Engineer: What surface of the target does the binder cover?

Analyst: The target is an IDEAL domain-containing protein from Paenisporosarcina. The modelled site spans strands bearing aromatic residues and threonines, an adjoining loop, and parts of the helices.

Engineer: Here is the target sequence: MKLIQWSYTKRYQVKAIFDEFPNMILVFRTIGSYYFIFTTKGSIDNRYPTRKDYVEMELLVNEQLQTLQSYINRKSPLEMKWVDEWLQKKELPLTQLEVLSHKE

And the starting minibinder, 94 residues long: QLNIDYENPSPADVRLVLEEYLENGTSDEEEIRFLKKNAKLIKASEADLAFLAAFFADDPETAKKNYERLKAAYEKGGEALIDALKEIGREYLQ

Modelled complex:
């Protein structure tokens, strides 16, 4: 899943569109530390989103807006499984570099 | 997330409690009472209902079934929506 478009709509609110759900507009809000999905607009044309899909959307927006750590600190054990999977995908090139560095 | 006005909640405050309610497995009785008391502040589009439906769905077919249940409940009002979320959460976590 990729974040394809986002913009501020208010000082504490962001709209975002994702490639896997191109006709959904996700509205995120913050109260200072991280962004959460507040409401959504548009239609579901493909498949119904799952909890994992919405966690990925939140991860992408919080990464974009540099609030990722604060967001991660709020996740339940189940959601942390998906967070860890997502982080591993993002860090795969870095993890490969870390392994090579340790062999030095 | 930090400072919810439980006495005079805004729609944003109600949304934060709703998210905590979902994260807590839809079983916290104090959260249920708060959400039902403030049910008029729960506004849900079709896409909002899909978001709520997805919270307890690991696959698209479960998400669709949850959506249909939540849509039917929301047509009766915000209190019925909260009851439907309680049952869906209970089924998912068993």
């Amino acid at each position: 899943m990729k974040l394809i478009q986002w913009s501020y709509t208010k000082r504490y609110q962001v709209k975002a569109i994702f490639d896997e759900f191109p006709n959904m507009i996700l509205v995120f809000r913050t109260i200072g530390s991280y962004y959460f999905i507040f409401t959504t607009k548009g239609s579901i044309d493909n498949r119904y989103p799952t909890r994992k899909d919405y966690v990925e959307m939140e991860l992408l927006v919080n990464e974009q807006l540099q609030t990722l750590q604060s967001y991660i600190n709020r996740k339940s054990p189940l959601e942390m499984k998906w967070v860890d999977e997502w982080l591993q995908k993002k860090e795969l090139p870095l993890t490969q570099l870390e392994v090579l560095s340790h062999k030095e | 997330q930090l400072n919810i006005d439980y006495e005079n909640p805004s729609p944003a405050d109600v949304r934060l409690v709703l998210e905590e309610y979902l994260e807590n497995g839809t079983s916290d009785e104090e959260e249920i009472r708060f959400l039902k008391k403030n049910a008029k502040l729960i506004k849900a589009s079709e896409a909002d209902l899909a978001f709520l439906a997805a919270f307890f769905a690991d696959d698209p077919e479960t998400a669709k079934k949850n959506y249909e249940r939540l849509k039917a409940a929301y047509e009766k009002g915000g209190e019925a929506l909260i009851d439907a979320l309680k049952e869906i959460g209970r089924e998912y976590l068993q």

Analyst: Every structure and binding outcome here is computed rather than measured. The starting design has no reliable placement on the target.

Engineer: Is the binder variant Gln1Tyr + Ser45Val worth synthesizing for tighter binding?

Analyst: No, it is predicted to bind worse. Both substitutions make loop residues more hydrophobic, but neither design has a dependable pose, so contacts cannot explain the loss.

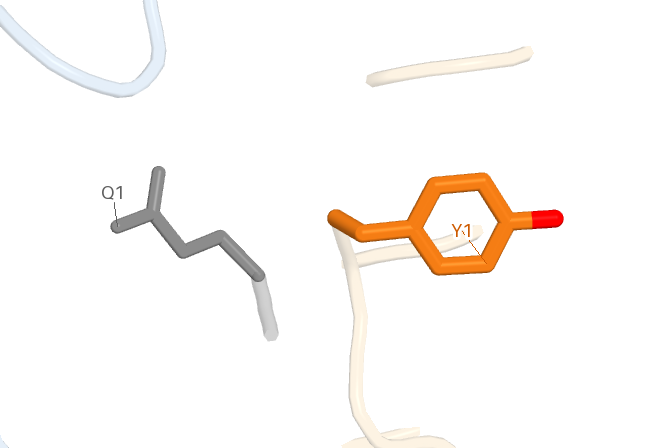
Gln1Tyr, with the old binder overlaid on the new pose, the old side chain gray and the new one orange; target residues, blue in close-ups, are too distant to appear. Throughout, dashed lines are the polar contacts of just the one model drawn; the text goes by what most predictions agree on, which may be fewer bonds.

Engineer: Would Ala54Leu, in the binder's third helix, be worth keeping?

Analyst: No, predicted binding declines. With the bulkier side chain the placement is still uncertain, so the starting design remains our reference.

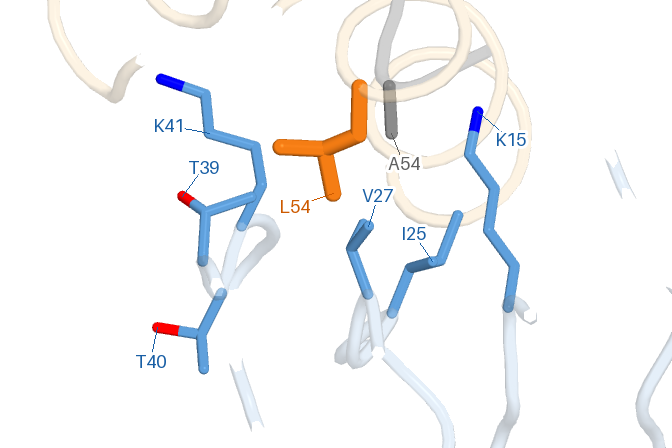
Ala54Leu, with the old binder overlaid on the new pose, near target Lys15, Ile25, Val27, Thr39, Thr40 and Lys41.

Engineer: Does Ala54Gly + Asp58Glu leave affinity unchanged?

Analyst: No, predicted affinity rises greatly, making this candidate the best design so far. A well-defined pose appears, with a backbone-to-backbone hydrogen bond between binder Gly54 and target Arg51, while Glu58, in a binder loop, rests against target Trp82. Losing a methyl group may let the backbones approach, and glutamate reaches farther than aspartate, but this pair cannot separate their contributions.

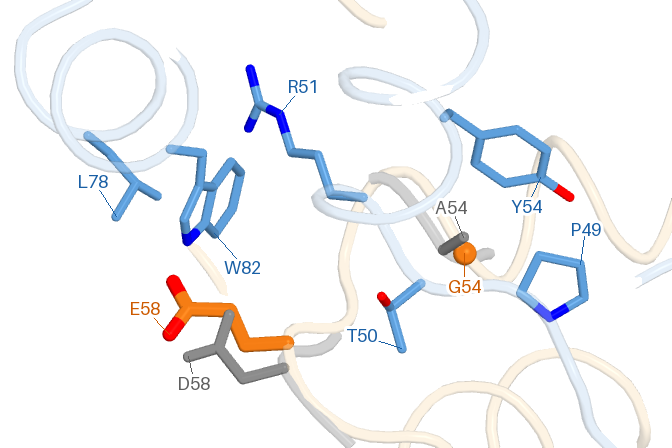
Ala54Gly + Asp58Glu, with target Pro49, Thr50, Arg51, Tyr54, Leu78 and Trp82.

Engineer: If Arg15Val were the only difference from that design, would binding stay the same?

Analyst: No, it is expected to decrease. In the binder's first helix, Arg15 hydrogen-bonds to the backbone of target Phe38 and lies against Phe38 and Thr39. Valine, short and nonpolar, keeps no consistent contact. Binder Leu16 also leaves target Phe36 and Phe38, and new contacts elsewhere apparently fail to compensate.

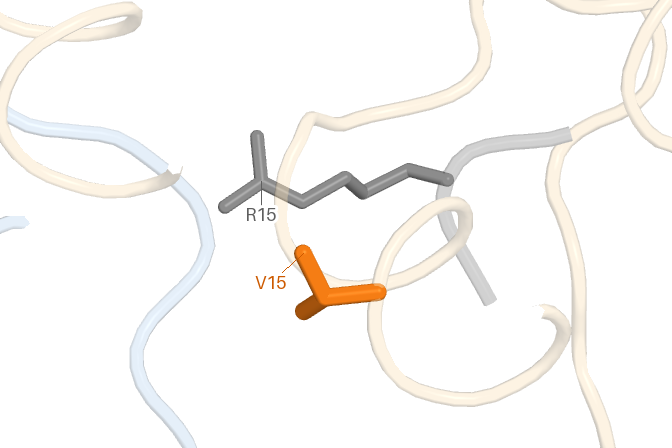
Arg15Val, with the old binder overlaid on the new pose and no target residue near enough to draw.

Engineer: Does Asp48Ala + Ala50Thr bind more or less avidly than the best design so far?

Analyst: Less avidly, by prediction. Both sit in the third helix. Binder Asp48 hydrogen-bonds to target Thr39 and Thr40, whereas alanine only grazes Thr40. Binder Thr50 keeps the contacts with target Ile44 and Tyr54 and adds Tyr48, while binder Arg15 loses target Phe38. The missing hydrogen bonds may matter, but neither substitution can be blamed alone.

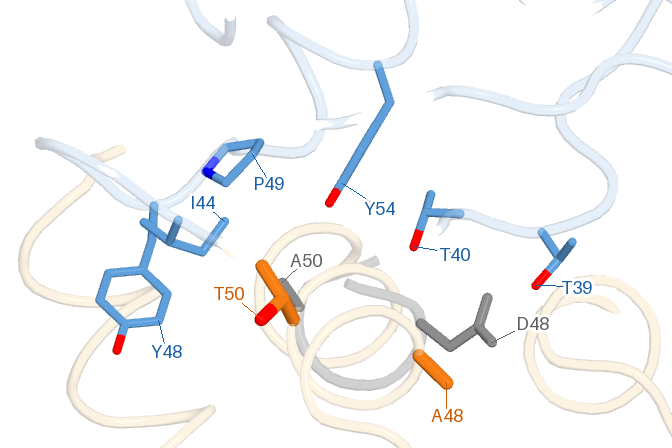
Asp48Ala + Ala50Thr, with target Thr39, Thr40, Ile44, Tyr48, Pro49 and Tyr54.

Engineer: Assume Glu58Ala + Lys64Tyr is introduced. Is binding predicted to drop?

Analyst: Yes, it is. Binder Ala58 gives up target Trp82 and only brushes Thr50. In the binder's fourth helix, Tyr64 lies against target Tyr48, as lysine does. Losing the tryptophan contact is a plausible cause, though the paired change leaves that open.

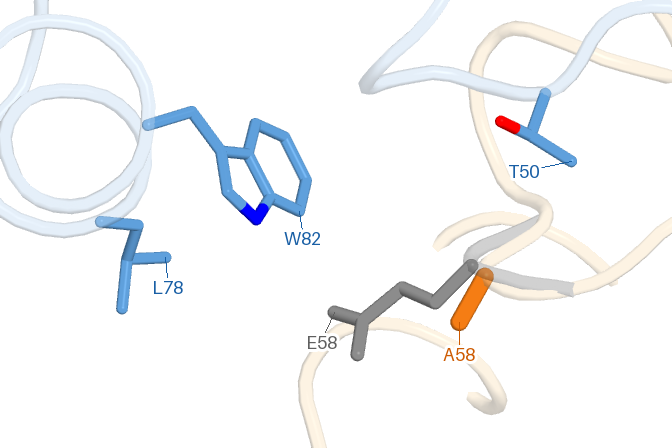
Glu58Ala, with target Thr50, Leu78 and Trp82.

Engineer: Is Phe55Gln worth making if I want tighter binding?

Analyst: Likely so: predicted binding improves, and it becomes the best design so far. In the third helix, phenylalanine leans on target Arg51, while glutamine only skims Arg51 and Tyr54. Elsewhere, binder Tyr92 gains a hydrogen bond to target Arg51, and binder Pro60 meets target Arg47. A flexible polar side chain may let its surroundings settle better.

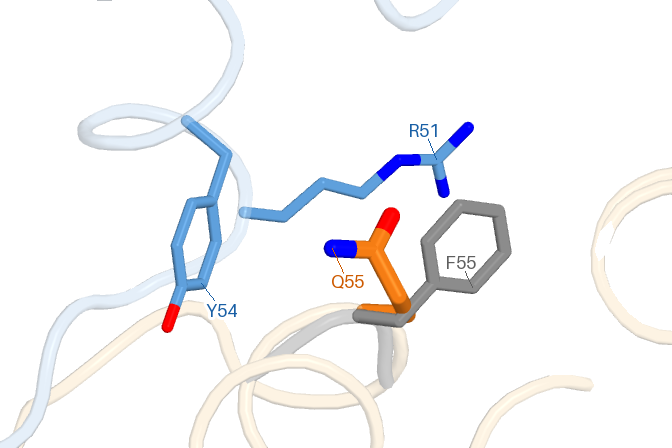
Phe55Gln, with target Arg51 and Tyr54.

Engineer: If Ala57Val were adopted, would it be worth keeping?

Analyst: No, computed binding falls sharply. This loop position retains its backbone hydrogen bond to target Arg51 and adds contact with Thr50, but binder Tyr92 loses its bond to Arg51. The branched side chain may be too bulky where the backbones meet.

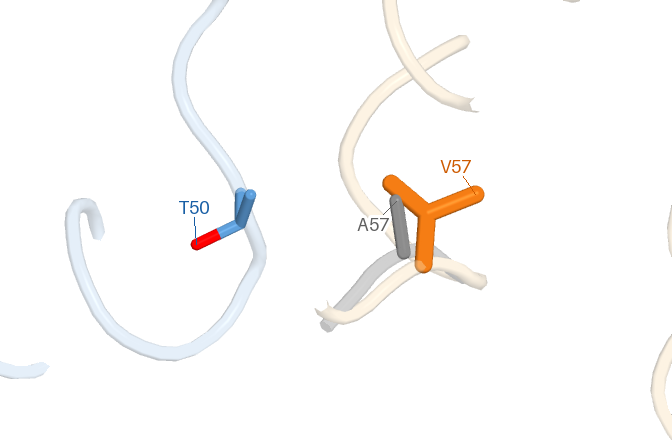
Ala57Val, with target Thr50.

Engineer: Does Gln55Asp leave affinity intact?

Analyst: No, predicted affinity drops steeply. Glutamine's light contacts with target Arg51 and Tyr54 give way to a binder that cannot be reliably placed. An acid near arginine might look attractive, but there is no trustworthy pose to explain why it fails here.

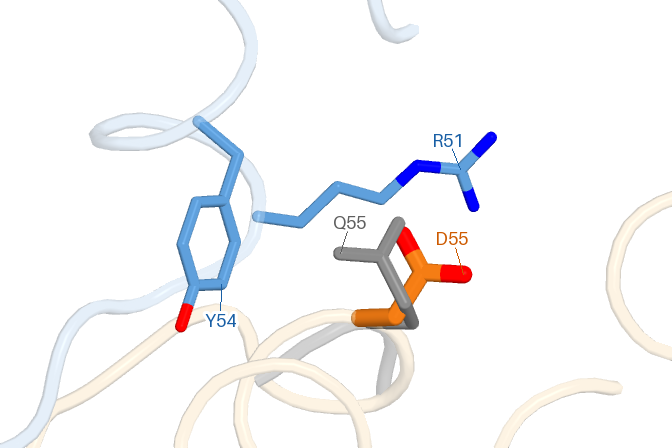
Gln55Asp, with target Arg51 and Tyr54.

Engineer: With Glu19Asn as the only difference, would binding remain the same?

Analyst: No, it is predicted to increase, and this candidate becomes the best design so far. Glutamate in the first helix rests on target Phe36; asparagine makes only glancing contact with Phe36, Ile37 and Phe38. Removing a charge beside this hydrophobic patch may be the benefit.

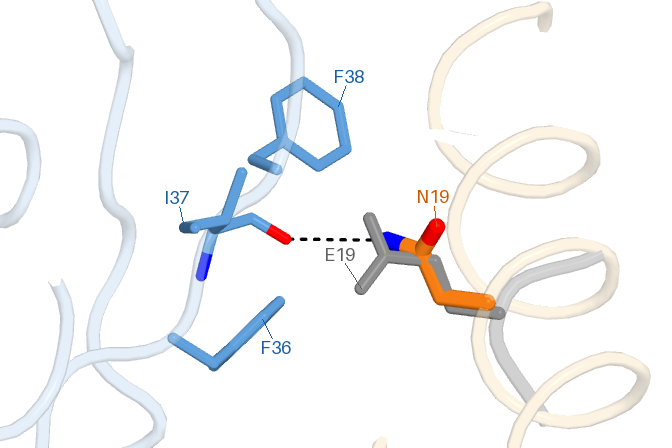
Glu19Asn, with target Phe36, Ile37 and Phe38.

Engineer: Does Gln55Lys bind less or more avidly?

Analyst: About equally in the predictions, so glutamine stays. Where glutamine makes faint contact, binder Lys55 forms a hydrogen bond from its backbone to target Arg51, but also brings a positive charge near that arginine. The effects may cancel.

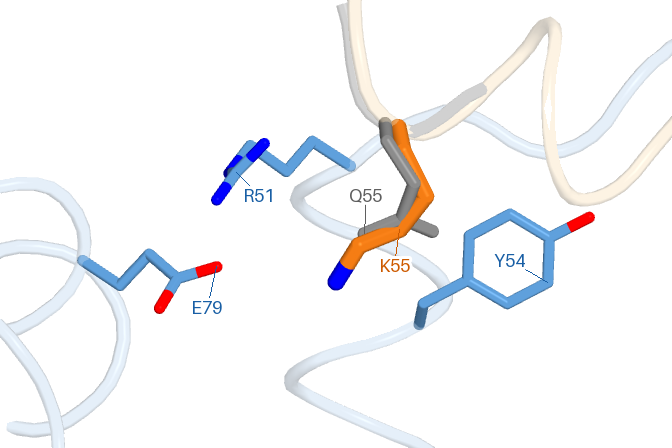
Gln55Lys, with target Arg51, Tyr54 and Glu79.

Engineer: Suppose Asp48Tyr is introduced. Is binding predicted to drop?

Analyst: No, it is predicted to stay about level, and aspartate is retained. Tyrosine keeps the hydrogen bond from its backbone to target Thr40 but loses those made by the aspartate side chain. New packing against target Thr39 may compensate, and binder Arg15 shifts its hydrogen bond from target Phe38 to Thr39.

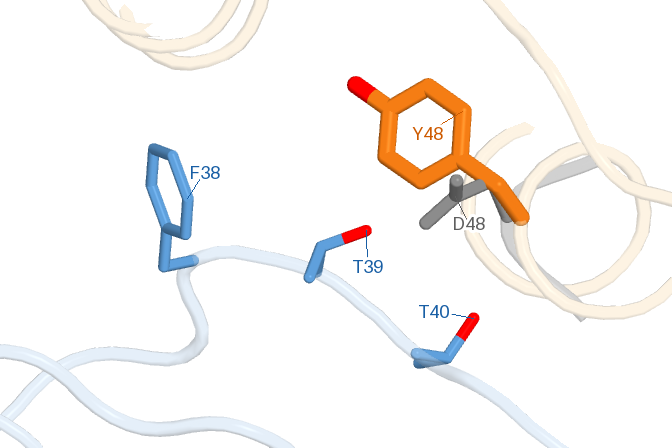
Asp48Tyr, with target Phe38, Thr39 and Thr40.

Engineer: Is Leu16Phe worth synthesizing for tighter binding?

Analyst: Probably not; modelled binding looks unchanged, so leucine stays. Either side chain reaches from the first helix to target Phe36 and Phe38, suggesting that leucine already supplies enough hydrophobic surface.

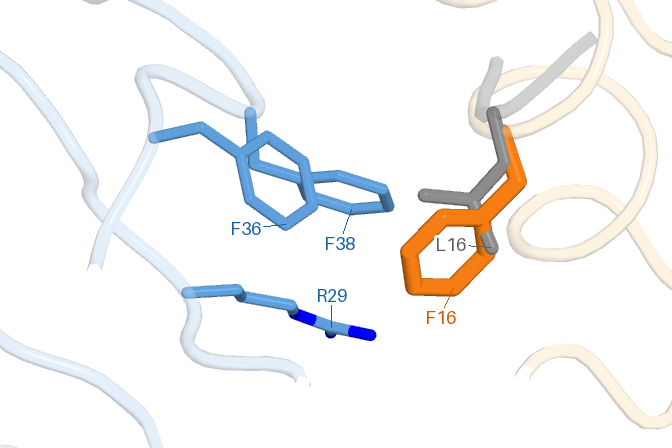
Leu16Phe, with target Arg29, Phe36 and Phe38.

Engineer: Would Ala57Asn be worth adopting?

Analyst: No, predicted binding declines greatly. The backbone bond to target Arg51 survives, but binder Ala50 loses its hydrogen bond to target Tyr54. Both valine and asparagine cost a bond elsewhere, which suggests that size matters more than polarity in this loop position.

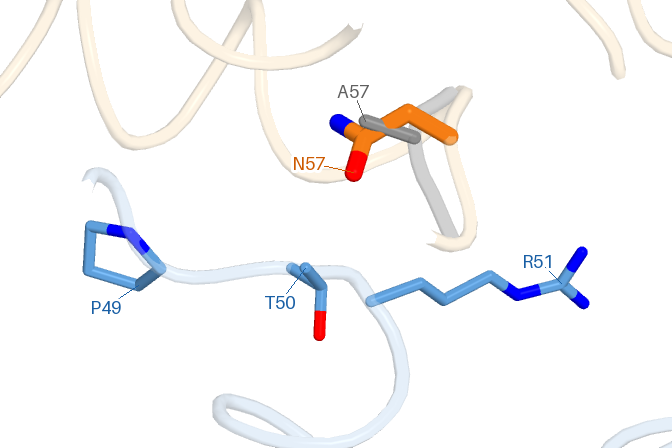
Ala57Asn, with target Pro49, Thr50 and Arg51.

Engineer: Does Glu46Arg leave affinity intact?

Analyst: Yes, predicted affinity is about the same, and glutamate is kept. In the third helix it touches target Ser43, while arginine finds no lasting partner. Neither that contact nor the sign of the charge appears important.

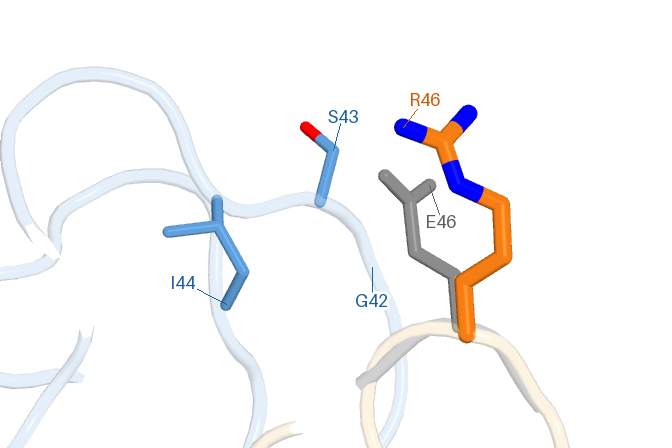
Glu46Arg, with target Gly42, Ser43 and Ile44.

Engineer: If Asn19Thr were the only change, would binding remain the same?

Analyst: Yes, roughly, according to the prediction, so asparagine stays. Threonine settles against target Phe36 in place of asparagine's light contacts along the strand. That fits the idea that a small, uncharged residue suits this position.

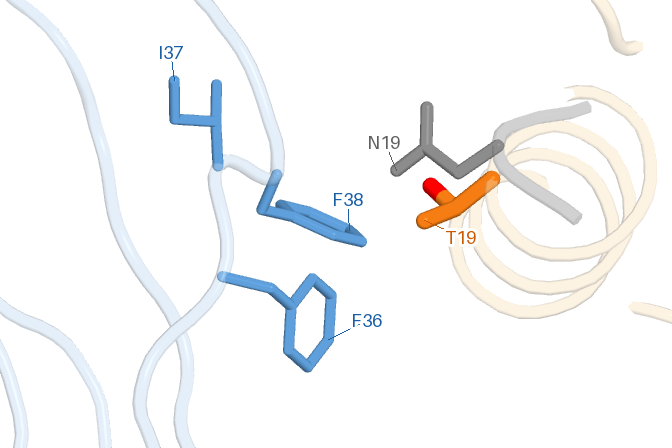
Asn19Thr, with target Phe36, Ile37 and Phe38.

Engineer: Does Asp48Tyr + Gly54Gln bind less or more avidly than the best design so far?

Analyst: Far less avidly, by prediction. The original residues hydrogen-bond to target Thr40 and Arg51 respectively, whereas this candidate has no dependable pose. Since Asp48Tyr alone changes little, Gly54Gln is the likely cause, perhaps because its side chain keeps the backbones apart.

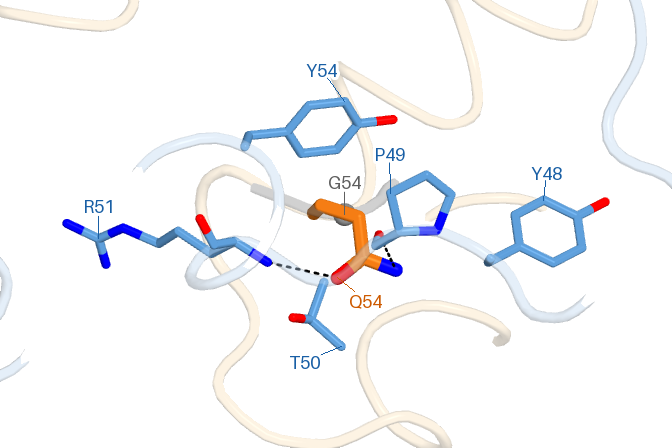
Gly54Gln, with target Tyr48, Pro49, Thr50, Arg51 and Tyr54.

Engineer: Which design ranks best overall?

Analyst: The one carrying Glu19Asn + Ala54Gly + Phe55Gln + Asp58Glu. It is predicted to bind far better than the start, with a confidently modelled interface. Its sequence is: QLNIDYENPSPADVRLVLNEYLENGTSDEEEIRFLKKNAKLIKASEADLAFLAGQFAEDPETAKKNYERLKAAYEKGGEALIDALKEIGREYLQ

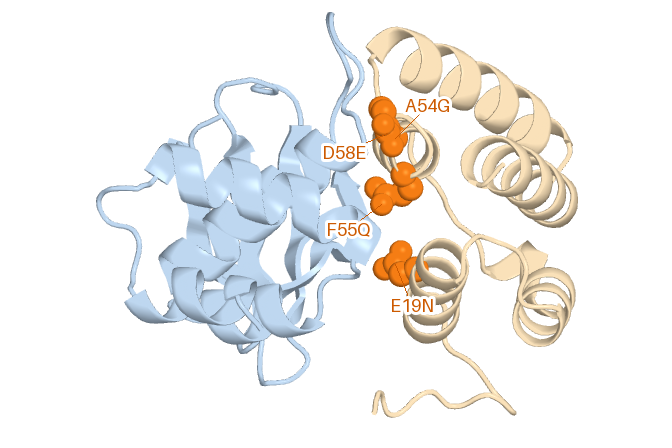
The whole final complex, with the target pale blue, the binder pale orange and side chains that differ from the start as orange spheres.

Engineer: What does this target want from a binder?

Analyst: The predictions favor a close backbone approach to target Arg51, with glycine at binder position 54 and alanine at 57, supported by a hydrogen bond from binder Tyr92. At position 55 they favor glutamine or lysine over phenylalanine. Binder Glu58 reaches target Trp82, though its contribution is never isolated.

Along the target strand from Phe36 to Thr40, they favor arginine at binder position 15 for a hydrogen bond and packing, hydrophobic leucine or phenylalanine at 16, and a small neutral residue at 19. Binder Ser45, Ala47 and Asp48 hydrogen-bond to target Thr40, with tyrosine tolerated at 48 and either charge at 46. Binder Ala50 and Phe51 engage target Tyr54, while binder Ala63, Lys64 and Tyr67 cover target Tyr48, although these candidates do not establish the best side chains there.

The predictions argue most strongly against larger side chains at binder positions 54 and 57 and aspartate at 55, and they also disfavor trading Arg15 for valine.